Redesigning a Minibinder Against a Bacterial VOC Domain Protein, Edit by Edit

The target is a bacterial VOC domain-containing protein, and the binder is a minibinder of 93 residues. Everything here, structures and outcomes alike, is computed rather than measured, so experiments could tell a different story.

Target sequence: MPQLQNALSHVSLGTNQFEQAIAFYDAVLAPLGIRRVHDLSEHRAIAYGRAFPELWIQAPHDGQPAQTANGVHIAFLAENNAQVDAFYAAALAHGAKPDGAPGKRPHYGDAYYGCFVRDLDGHKIEAMAWNE

Starting binder sequence: GALEKILKELLGEELSKEELIKKLAKEIKEMRKELEGKSEEEIEKEMEKEVEEAKKQGQKPTLRTLAAILVLAGLPKFKKKSPEEFVREFLEQ

A model of the two together, with the target as the first chain:
């Protein structure tokens, strides 16, 4: 049996503004080579990934408002620094809040290059590359 | 990409990529003059403030706001490239 490469199958983020959120994630994930892989818009859910559903954006199942969790963030892996920069530019251009411009962070190791933003619902998200 | 679409919505769908680059590069050139002599840390703080203020208005970004966004996204390269080269790298992503 082949070994699984990924420990996580997927993550789900709730949104209070589904149409705006999927437009946002379409724009910011495209520079990273991440696209819609399942379109369940009629159920207010979209999955993004490179081949498999790795991130779901959806309206909360119980109909209550989506909330953020302090201390949680989701990191997207980029192939290179240019993709990190493009992610950040697209995010801010589509209404994200800046939460750390693209750059090195030596505390995370010499190979790290990344950025942080808050999405339209306040979720903290990151794009980063390992420059080995 | 995403930035080109925003620029066309802001400035006109008929504009070519080259025309969009020139207009945004003009803004970058003006911002370089305003930011002359400032450290990367100072520039980052000022541009973040400008972007956050624009976000509070809840409107589509202006051309100046898009320029501030690019300065932030490409801060290590901002002063090292011509304004047109700097902008082109983002529109060709």
């Amino acid at each position: 049996m082949p070994q699984l490469q990924n420990a996580l199958s997927h993550v789900s983020l709730g949104t209070n503004q589904f149409e705006q959120a999927i437009a946002f994630y379409d724009a910011v994930l495209a520079p990273l080579g991440i696209r819609r892989v399942h379109d369940l818009s009629e159920h207010r859910a979209i999955a993004y990934g490179r081949a498999f559903p790795e991130l779901w954006i959806q309206a909360p199942h119980d109909g209550q408002p989506a909330q953020t969790a302090n201390g949680v963030h989701i990191a997207f892996l980029a192939e290179n620094n240019a993709q990190v920069d493009a992610f950040y530019a697209a995010a801010l251009a589509h209404g994200a809040k800046p939460d750390g411009a693209p750059g090195k962070r030596p505390h995370y190791g010499d190979a790290y290059y990344g950025c942080f933003v808050r999405d339209l619902d306040g979720h903290k998200i990151e794009a980063m590359a390992w420059n080995e | 990409g995403a930035l080109e679409k925003i620029l066309k919505e802001l400035l006109g769908e008929e504009l070519s990529k080259e025309e969009l680059i020139k207009k945004l590069a003009k803004e970058i050139k003006e911002m370089r003059k305003e930011l002359e002599g400032k450290s990367e840390e100072e520039i980052e703080k000022e541009m973040e403030k400008e972007v956050e203020e624009a976000k509070k208005q809840g409107q589509k970004p202006t051309l100046r706001t898009l320029a501030a966004i690019l300065v932030l996204a490409g801060l290590p390269k901002f002063k090292k490239k011509s304004p047109e080269e700097f902008v082109r790298e983002f529109l060709e992503q």

In the modelled complex, the binder lays several helices against one target helix, running roughly from A82 to H94, and the strand and loops just after it. I6 on the binder's first helix meets the target's A93 and H94. On helix 3, V51 covers L92, E48 and E52 reach P98, K55 lies along G95 to K97, and E44 touches A101. On helix 4, I69 sits among A89, L92 and A93, with L72 on Y88 and A73 on A89. F90 and Q93, near the binder's end, cover D85, A86 and A89. Much of this surface is small and greasy, with charges at its edges. Each design below is compared with the current lead, the best design so far.

1. A73→M — predicted effect: neutral for binding, so the current lead stays. A73 is a small helix 4 residue resting on the target's A89. M73 reaches D85, Y88 and P102 instead, and the whole pose shifts: I6 swaps A93 for P31, while E44 and E52 lose contacts. The longer, flexible, greasy side chain probably finds new surface to offset what is lost.

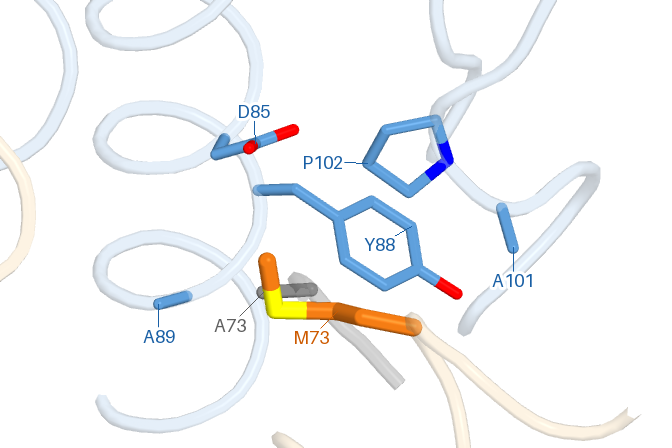
Close-up of A73→M, with the old side chain in gray, the new one in orange and the target's D85, Y88, A89, A101 and P102 in blue. In every panel, a dashed line is a polar contact in that particular model; a bond that most other predictions lack is treated as absent in the text.

2. Annotation for E52→D: predicted to be affinity-reducing, by a plain margin; the lead is unchanged. E52, on helix 3, lies against the target's K97 and P98. D52 forms a salt bridge with K97 but no longer covers P98. Aspartate carries the same charge on a shorter side chain, so lost reach is the likely cost.

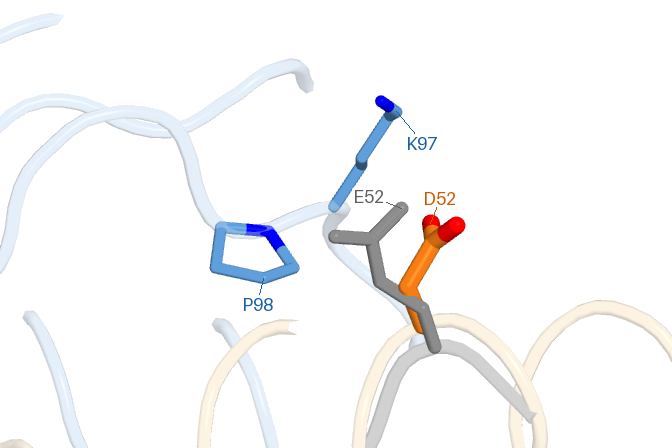
Close-up of E52→D beside the target's K97 and P98.

3. Basically, L66→F/L72→G pushes predicted binding sharply downward, and the lead is kept. Both residues are on helix 4, where L66 grazes the target's A93 and L72 covers Y88. With both edits, the model finds no placement it trusts. Glycine offers no side chain to Y88 and tends to loosen helices, which may contribute, but the two edits can't be separated.

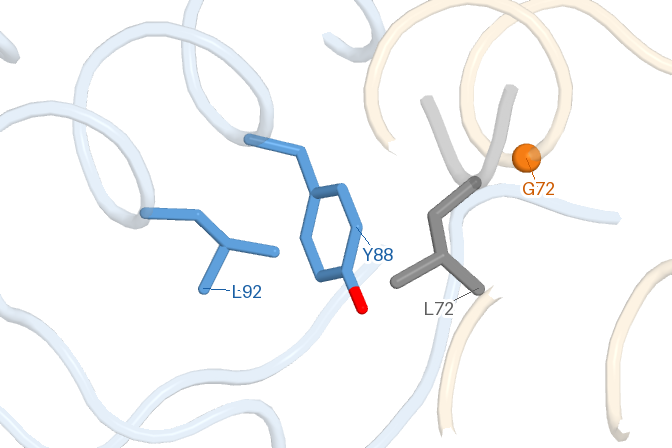
Close-up of L72→G, with the target's Y88 and L92.

4. I69→F — predicted effect: strongly unfavorable for binding, so this design is dropped. I69 sits on helix 4 against the target's A89, L92 and A93. With phenylalanine there, the binder has no reliable modelled position. The flat, larger ring probably fits this spot poorly.

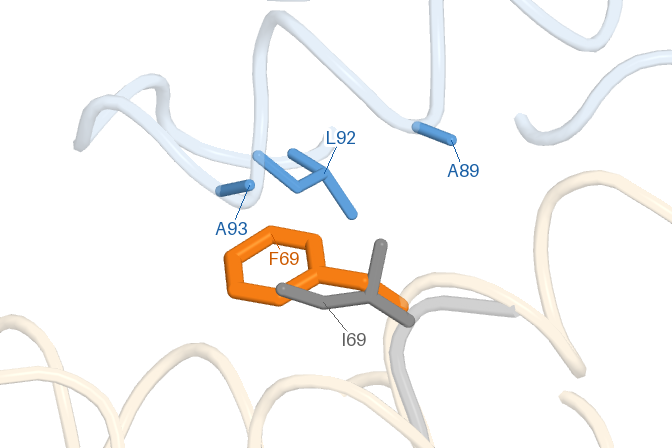
Close-up of I69→F, laid onto the earlier design's pose, with the target's A89, L92 and A93.

5. Annotation for K77→R: predicted to be affinity-enhancing, by a plain margin, and this design becomes the current lead. K77, in a loop, only skims the target's D85. R77 forms a salt bridge with it, and P61 elsewhere gains contact with A93. Both side chains are positive, but arginine's broader charged group probably engages the aspartate more readily.

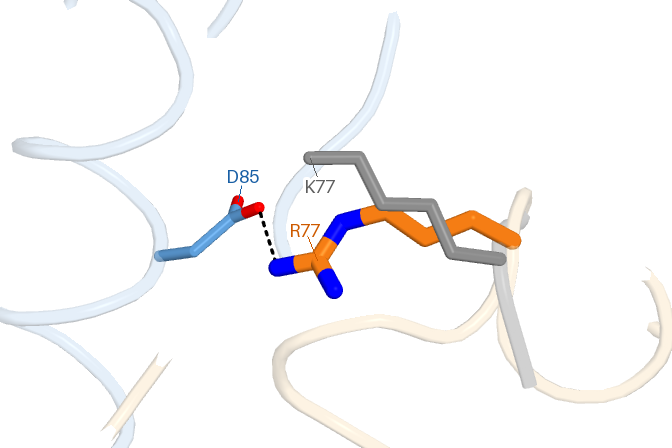
Close-up of K77→R facing the target's D85.

6. Basically, V51→N pushes predicted binding sharply downward; the lead, now carrying R77, stays. V51 on helix 3 covers the target's L92. With asparagine, the modelled pose is no longer dependable. A polar amide is likely a poor partner for a leucine.

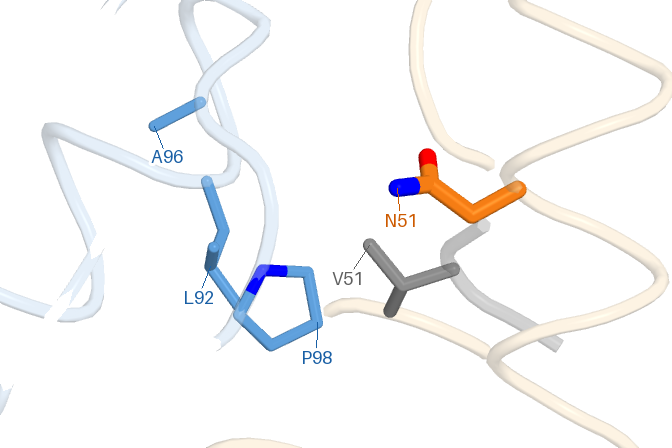
Close-up of V51→N, laid onto the earlier design's pose, with the target's L92, A96 and P98.

7. E48→L/R77→V — predicted effect: strongly unfavorable for binding, and the lead is unchanged. L48 still covers the target's P98, as E48 did, but V77 has no steady contact where R77 bridged D85. Valine has no charge to offer that aspartate. V51 also loses L92 and E52 loses K97, so the lost bridge is a plausible part of the drop, not a proven cause.

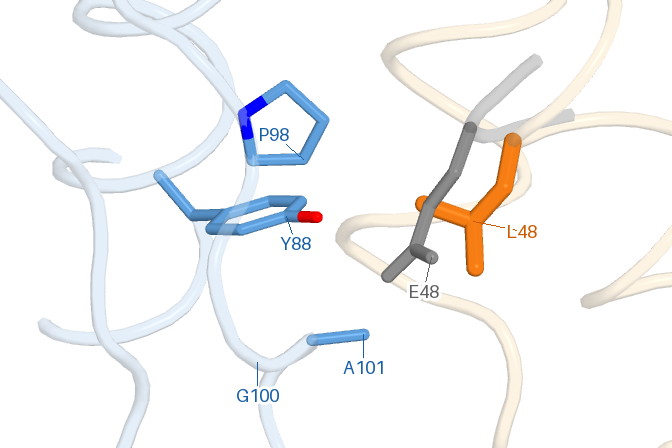
Close-up of E48→L, with the target's Y88, P98, G100 and A101.

8. Annotation for F90→R: predicted to be strongly affinity-reducing, so the lead holds. F90 on helix 5 lies over the target's D85 and A89. R90 only brushes D85 and leaves A89, while Q93 loses A86. Despite the opposite charge nearby, arginine probably can't replace the greasy cover of an aromatic ring.

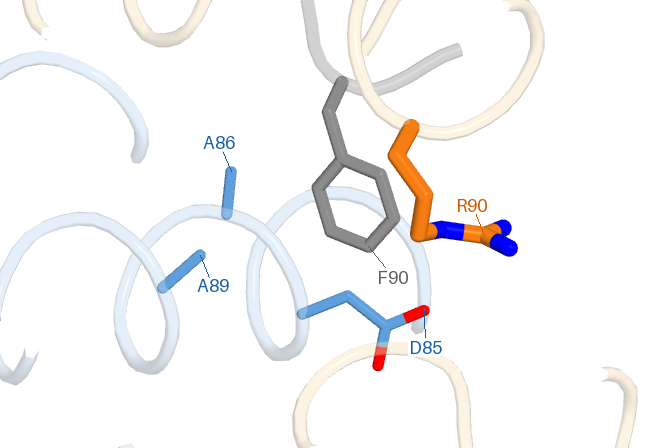
Close-up of F90→R, with the target's D85, A86 and A89.

9. Basically, K55→L/I69→Y pushes predicted binding sharply downward, and neither edit is kept. L55 holds on to the target's G95 but leaves A96. Y69 hydrogen-bonds to the backbone of L92 and still touches L92 and A93, yet loses A89, and F90 loses A89 too. The extra hydrogen bond evidently doesn't make up for the rest, though the pair hides which edit costs more.

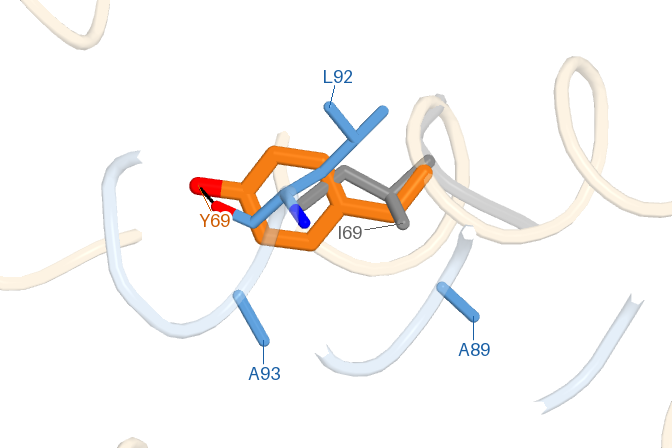
Close-up of I69→Y, with the target's A89, L92 and A93.

10. A2→S/E44→A — predicted effect: neutral for binding; the lead stays as it was. S2, near the start of helix 1, makes only light contact with the target's A30 and P31, where A2 lightly met A27 and H94. A44 gives up a hydrogen bond to the backbone of A101, since alanine has no polar group to make it. L3 gains A86, A89 and A90, which may balance the loss.

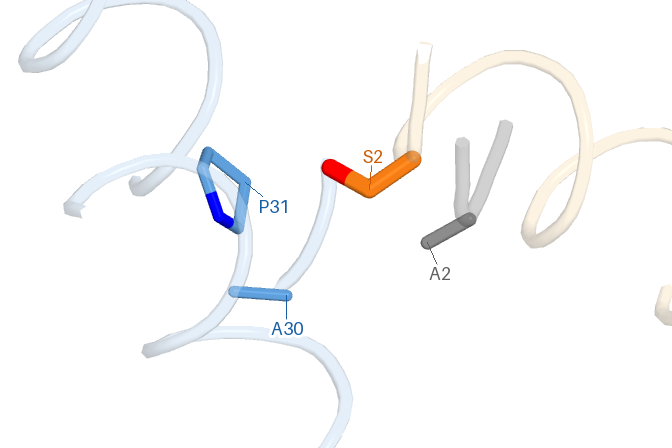
Close-up of A2→S, with the old binder laid onto the new pose and the target's A30 and P31.

11. Annotation for A73→Q: predicted to be strongly affinity-reducing, so A73 remains in the lead. The alanine rests on the target's A89; with glutamine, the model can't place the binder with confidence. Methionine, similar in length, was predicted neutral here, so polarity rather than length is the likelier problem.

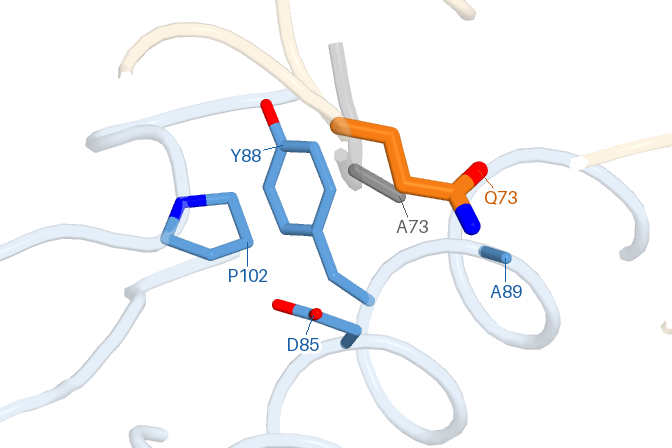
Close-up of A73→Q, with the target's D85, Y88, A89 and P102.

12. Basically, A73→H pushes predicted binding sharply downward, and the lead is again unchanged. Histidine replaces the same small contact with the target's A89, and once more no trustworthy pose emerges. Its ring is both bulkier and more polar than alanine, and either trait could hurt.

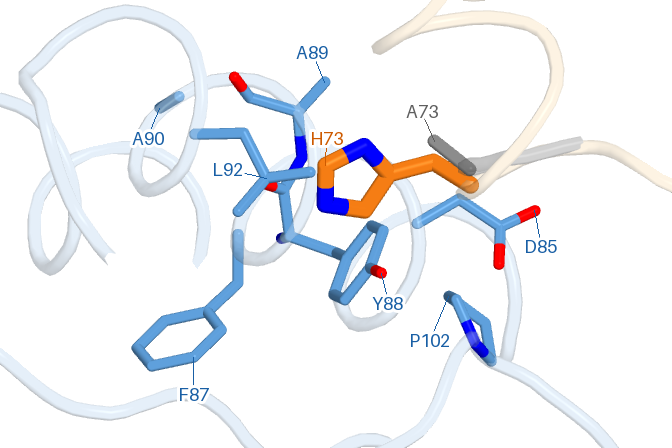
Close-up of A73→H, laid onto the earlier design's pose, with the target's D85, F87, Y88, A89, A90, L92 and P102.

13. I6→Y/E48→V — predicted effect: favorable for binding, by a plain margin, and this design becomes the current lead. Y6 leaves the target's A93 and H94 for D26 and A27, while V48 keeps E48's place on P98. A2 gains A30, and L3 gains A86 and A90, though E52, K55 and P61 each lose a contact. A greasy valine suits a proline, and the larger tyrosine may help helix 1 settle, but the gain belongs to the pair.

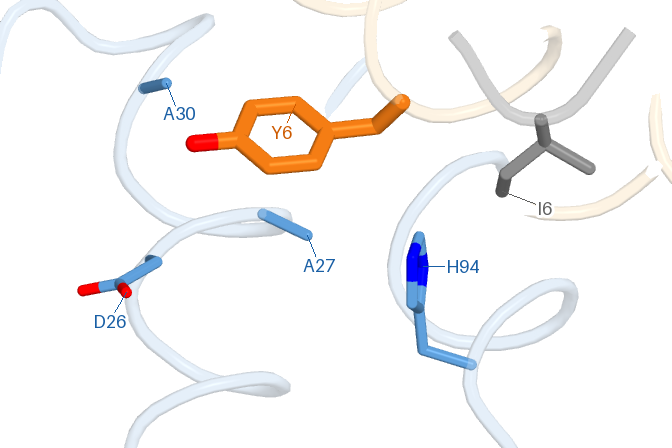
Close-up of I6→Y, with the old binder laid onto the new pose and the target's D26, A27, A30 and H94.

14. Annotation for A2→D/I69→L: predicted to be strongly affinity-reducing; the lead, now with Y6 and V48, is kept. A2 sits on the target's A30, and I69 on A89, L92 and A93. Together the edits leave no dependable pose. A charged aspartate is an unlikely match for an alanine, but this design alone can't assign the blame.

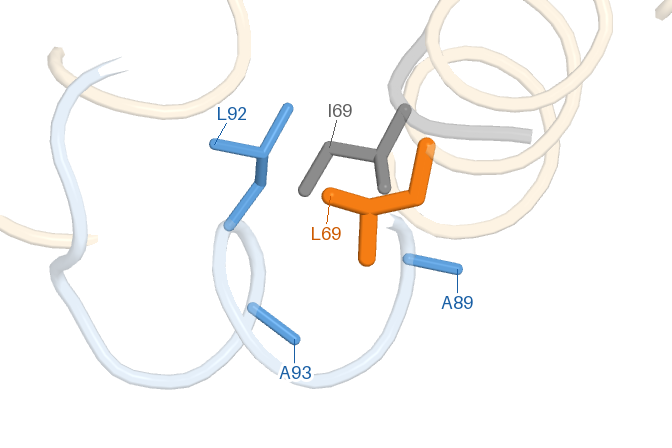
Close-up of I69→L, with the target's A89, L92 and A93.

15. Basically, K55→H/F90→L pushes predicted binding sharply downward, and the lead stays. H55 trades a hydrogen bond to the backbone of the target's G95 for one to the backbone of L92. L90 only brushes D85 and loses A89, just as R90 did. Losing the aromatic ring is the likelier harm, though the edits came together.

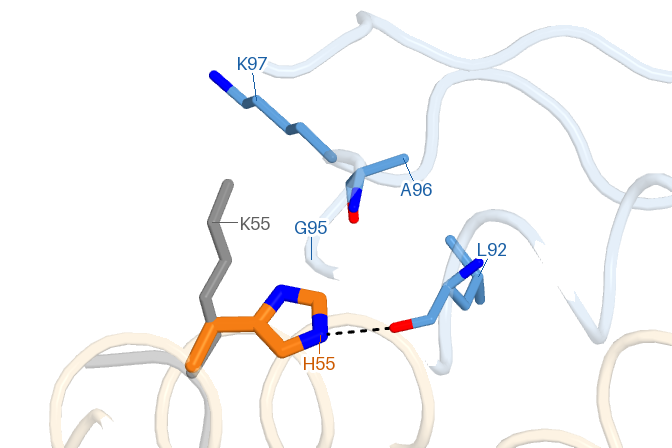
Close-up of K55→H, with the target's L92, G95, A96 and K97.

16. I69→Y — predicted effect: strongly unfavorable for binding, so I69 stays in the lead. Tested alone this time, tyrosine leaves the model without a reliable pose over the target's A89, L92 and A93. As with phenylalanine, the ring is probably too large for the spot.

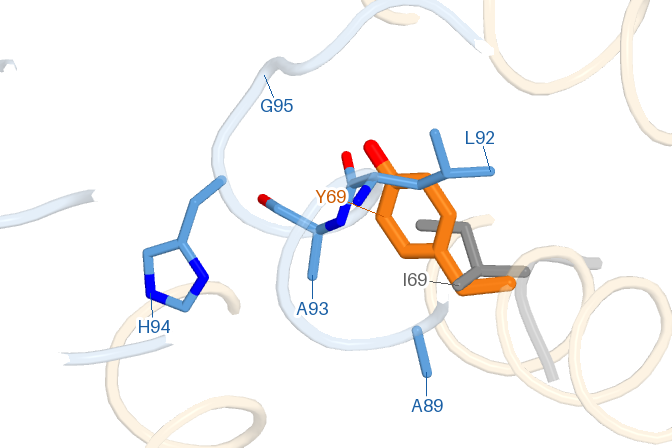
Close-up of I69→Y, laid onto the earlier design's pose, with the target's A89, L92, A93, H94 and G95.

17. Annotation for Y6→F/K55→E: predicted to be affinity-neutral, and the lead is unchanged. F6 keeps tyrosine's contacts with the target's D26 and A27. E55 loses the hydrogen bond to the backbone of G95 and only grazes its neighbors, while L72 gains Y88 and A101. The shared aromatic ring probably matters more at position 6 than tyrosine's hydroxyl.

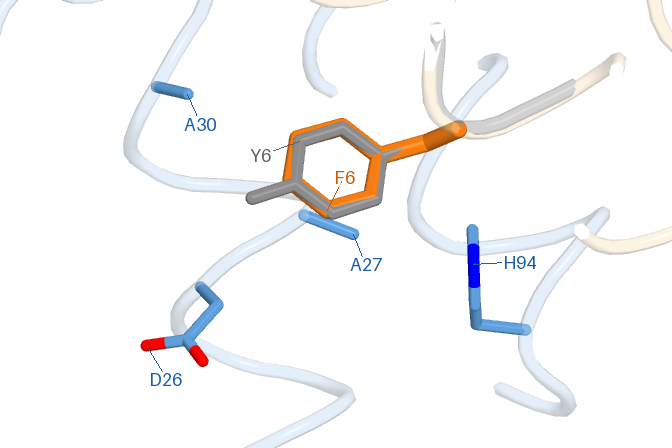
Close-up of Y6→F, with the target's D26, A27, A30 and H94.

18. Basically, I69→L pushes predicted binding downward, by a plain margin, and the lead stays. L69 touches the same target residues as I69: A89, L92 and A93. The pose shifts, however, and helix 1 swaps several of its contacts. Those lists don't explain the drop; leucine's different branching may be enough to disturb the fit.

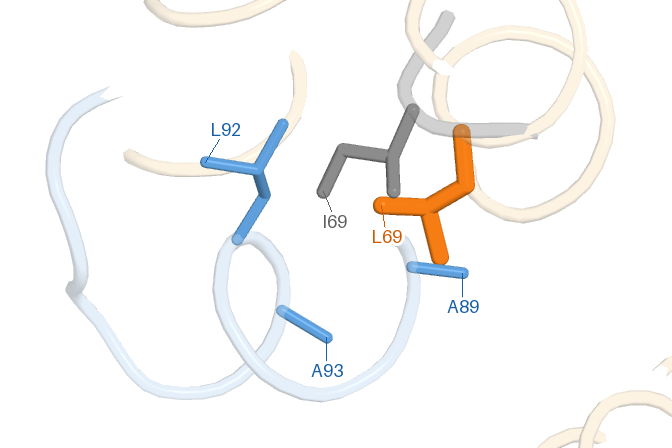
Close-up of I69→L made alone, with the target's A89, L92 and A93.

19. L70→A — predicted effect: strongly unfavorable for binding, so the lead stands. L70, on helix 4, only grazes the target's A89, and A70 has no steady contact. The larger changes are nearby: A73 loses Y88 and A89, and F90 loses D85. The bulkier leucine probably helps hold its neighbors in place.

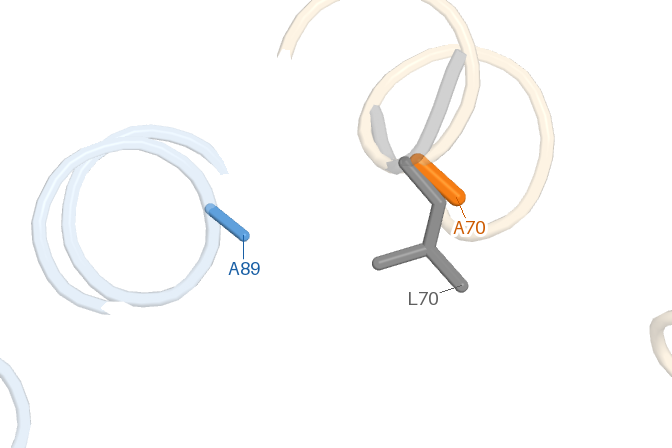
Close-up of L70→A, with the target's A89.

The best design overall is the one from paragraph 13, which carries I6→Y, E48→V and K77→R and is predicted to be far better than the start.

Final binder sequence: GALEKYLKELLGEELSKEELIKKLAKEIKEMRKELEGKSEEEIEKEMVKEVEEAKKQGQKPTLRTLAAILVLAGLPRFKKKSPEEFVREFLEQ

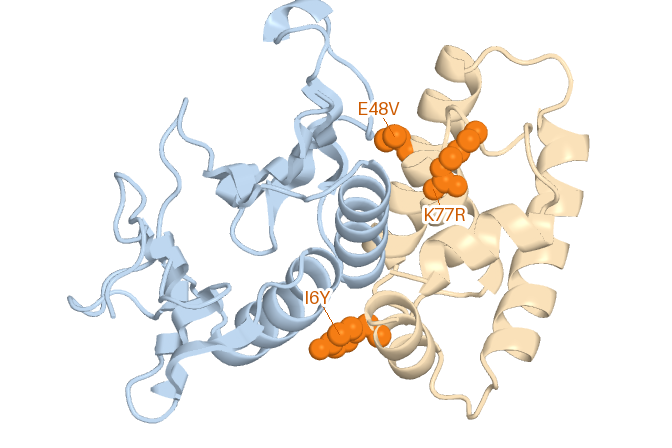
The whole final complex, with the target in pale blue, the binder in pale orange and the side chains that differ from the start as orange spheres.

What does this target want from a binder? The predictions favor close, greasy cover over the helix from A82 to H94, with charge kept for the edges. Position 69 is the strictest: isoleucine outranks phenylalanine, tyrosine and leucine against A89, L92 and A93. Position 73 accepts alanine or methionine but not glutamine or histidine. Position 51 favors valine over asparagine on L92, and position 90 favors an aromatic ring over D85 and A89, although leucine was tried there only alongside another edit. L70 is worth keeping despite its light contact.

At the edges, arginine at 77 is favored for its salt bridge with D85, and glutamate at 52 for its reach to P98. An aromatic residue at 6 and valine at 48 look promising, but their gain was predicted only as a pair. Positions 44 and 55 seem more forgiving, since losing a hydrogen bond at either cost little in designs that also changed another residue. The main things to avoid are polar side chains over the greasy helix, large rings at 69, and trading greasy cover for one extra polar contact.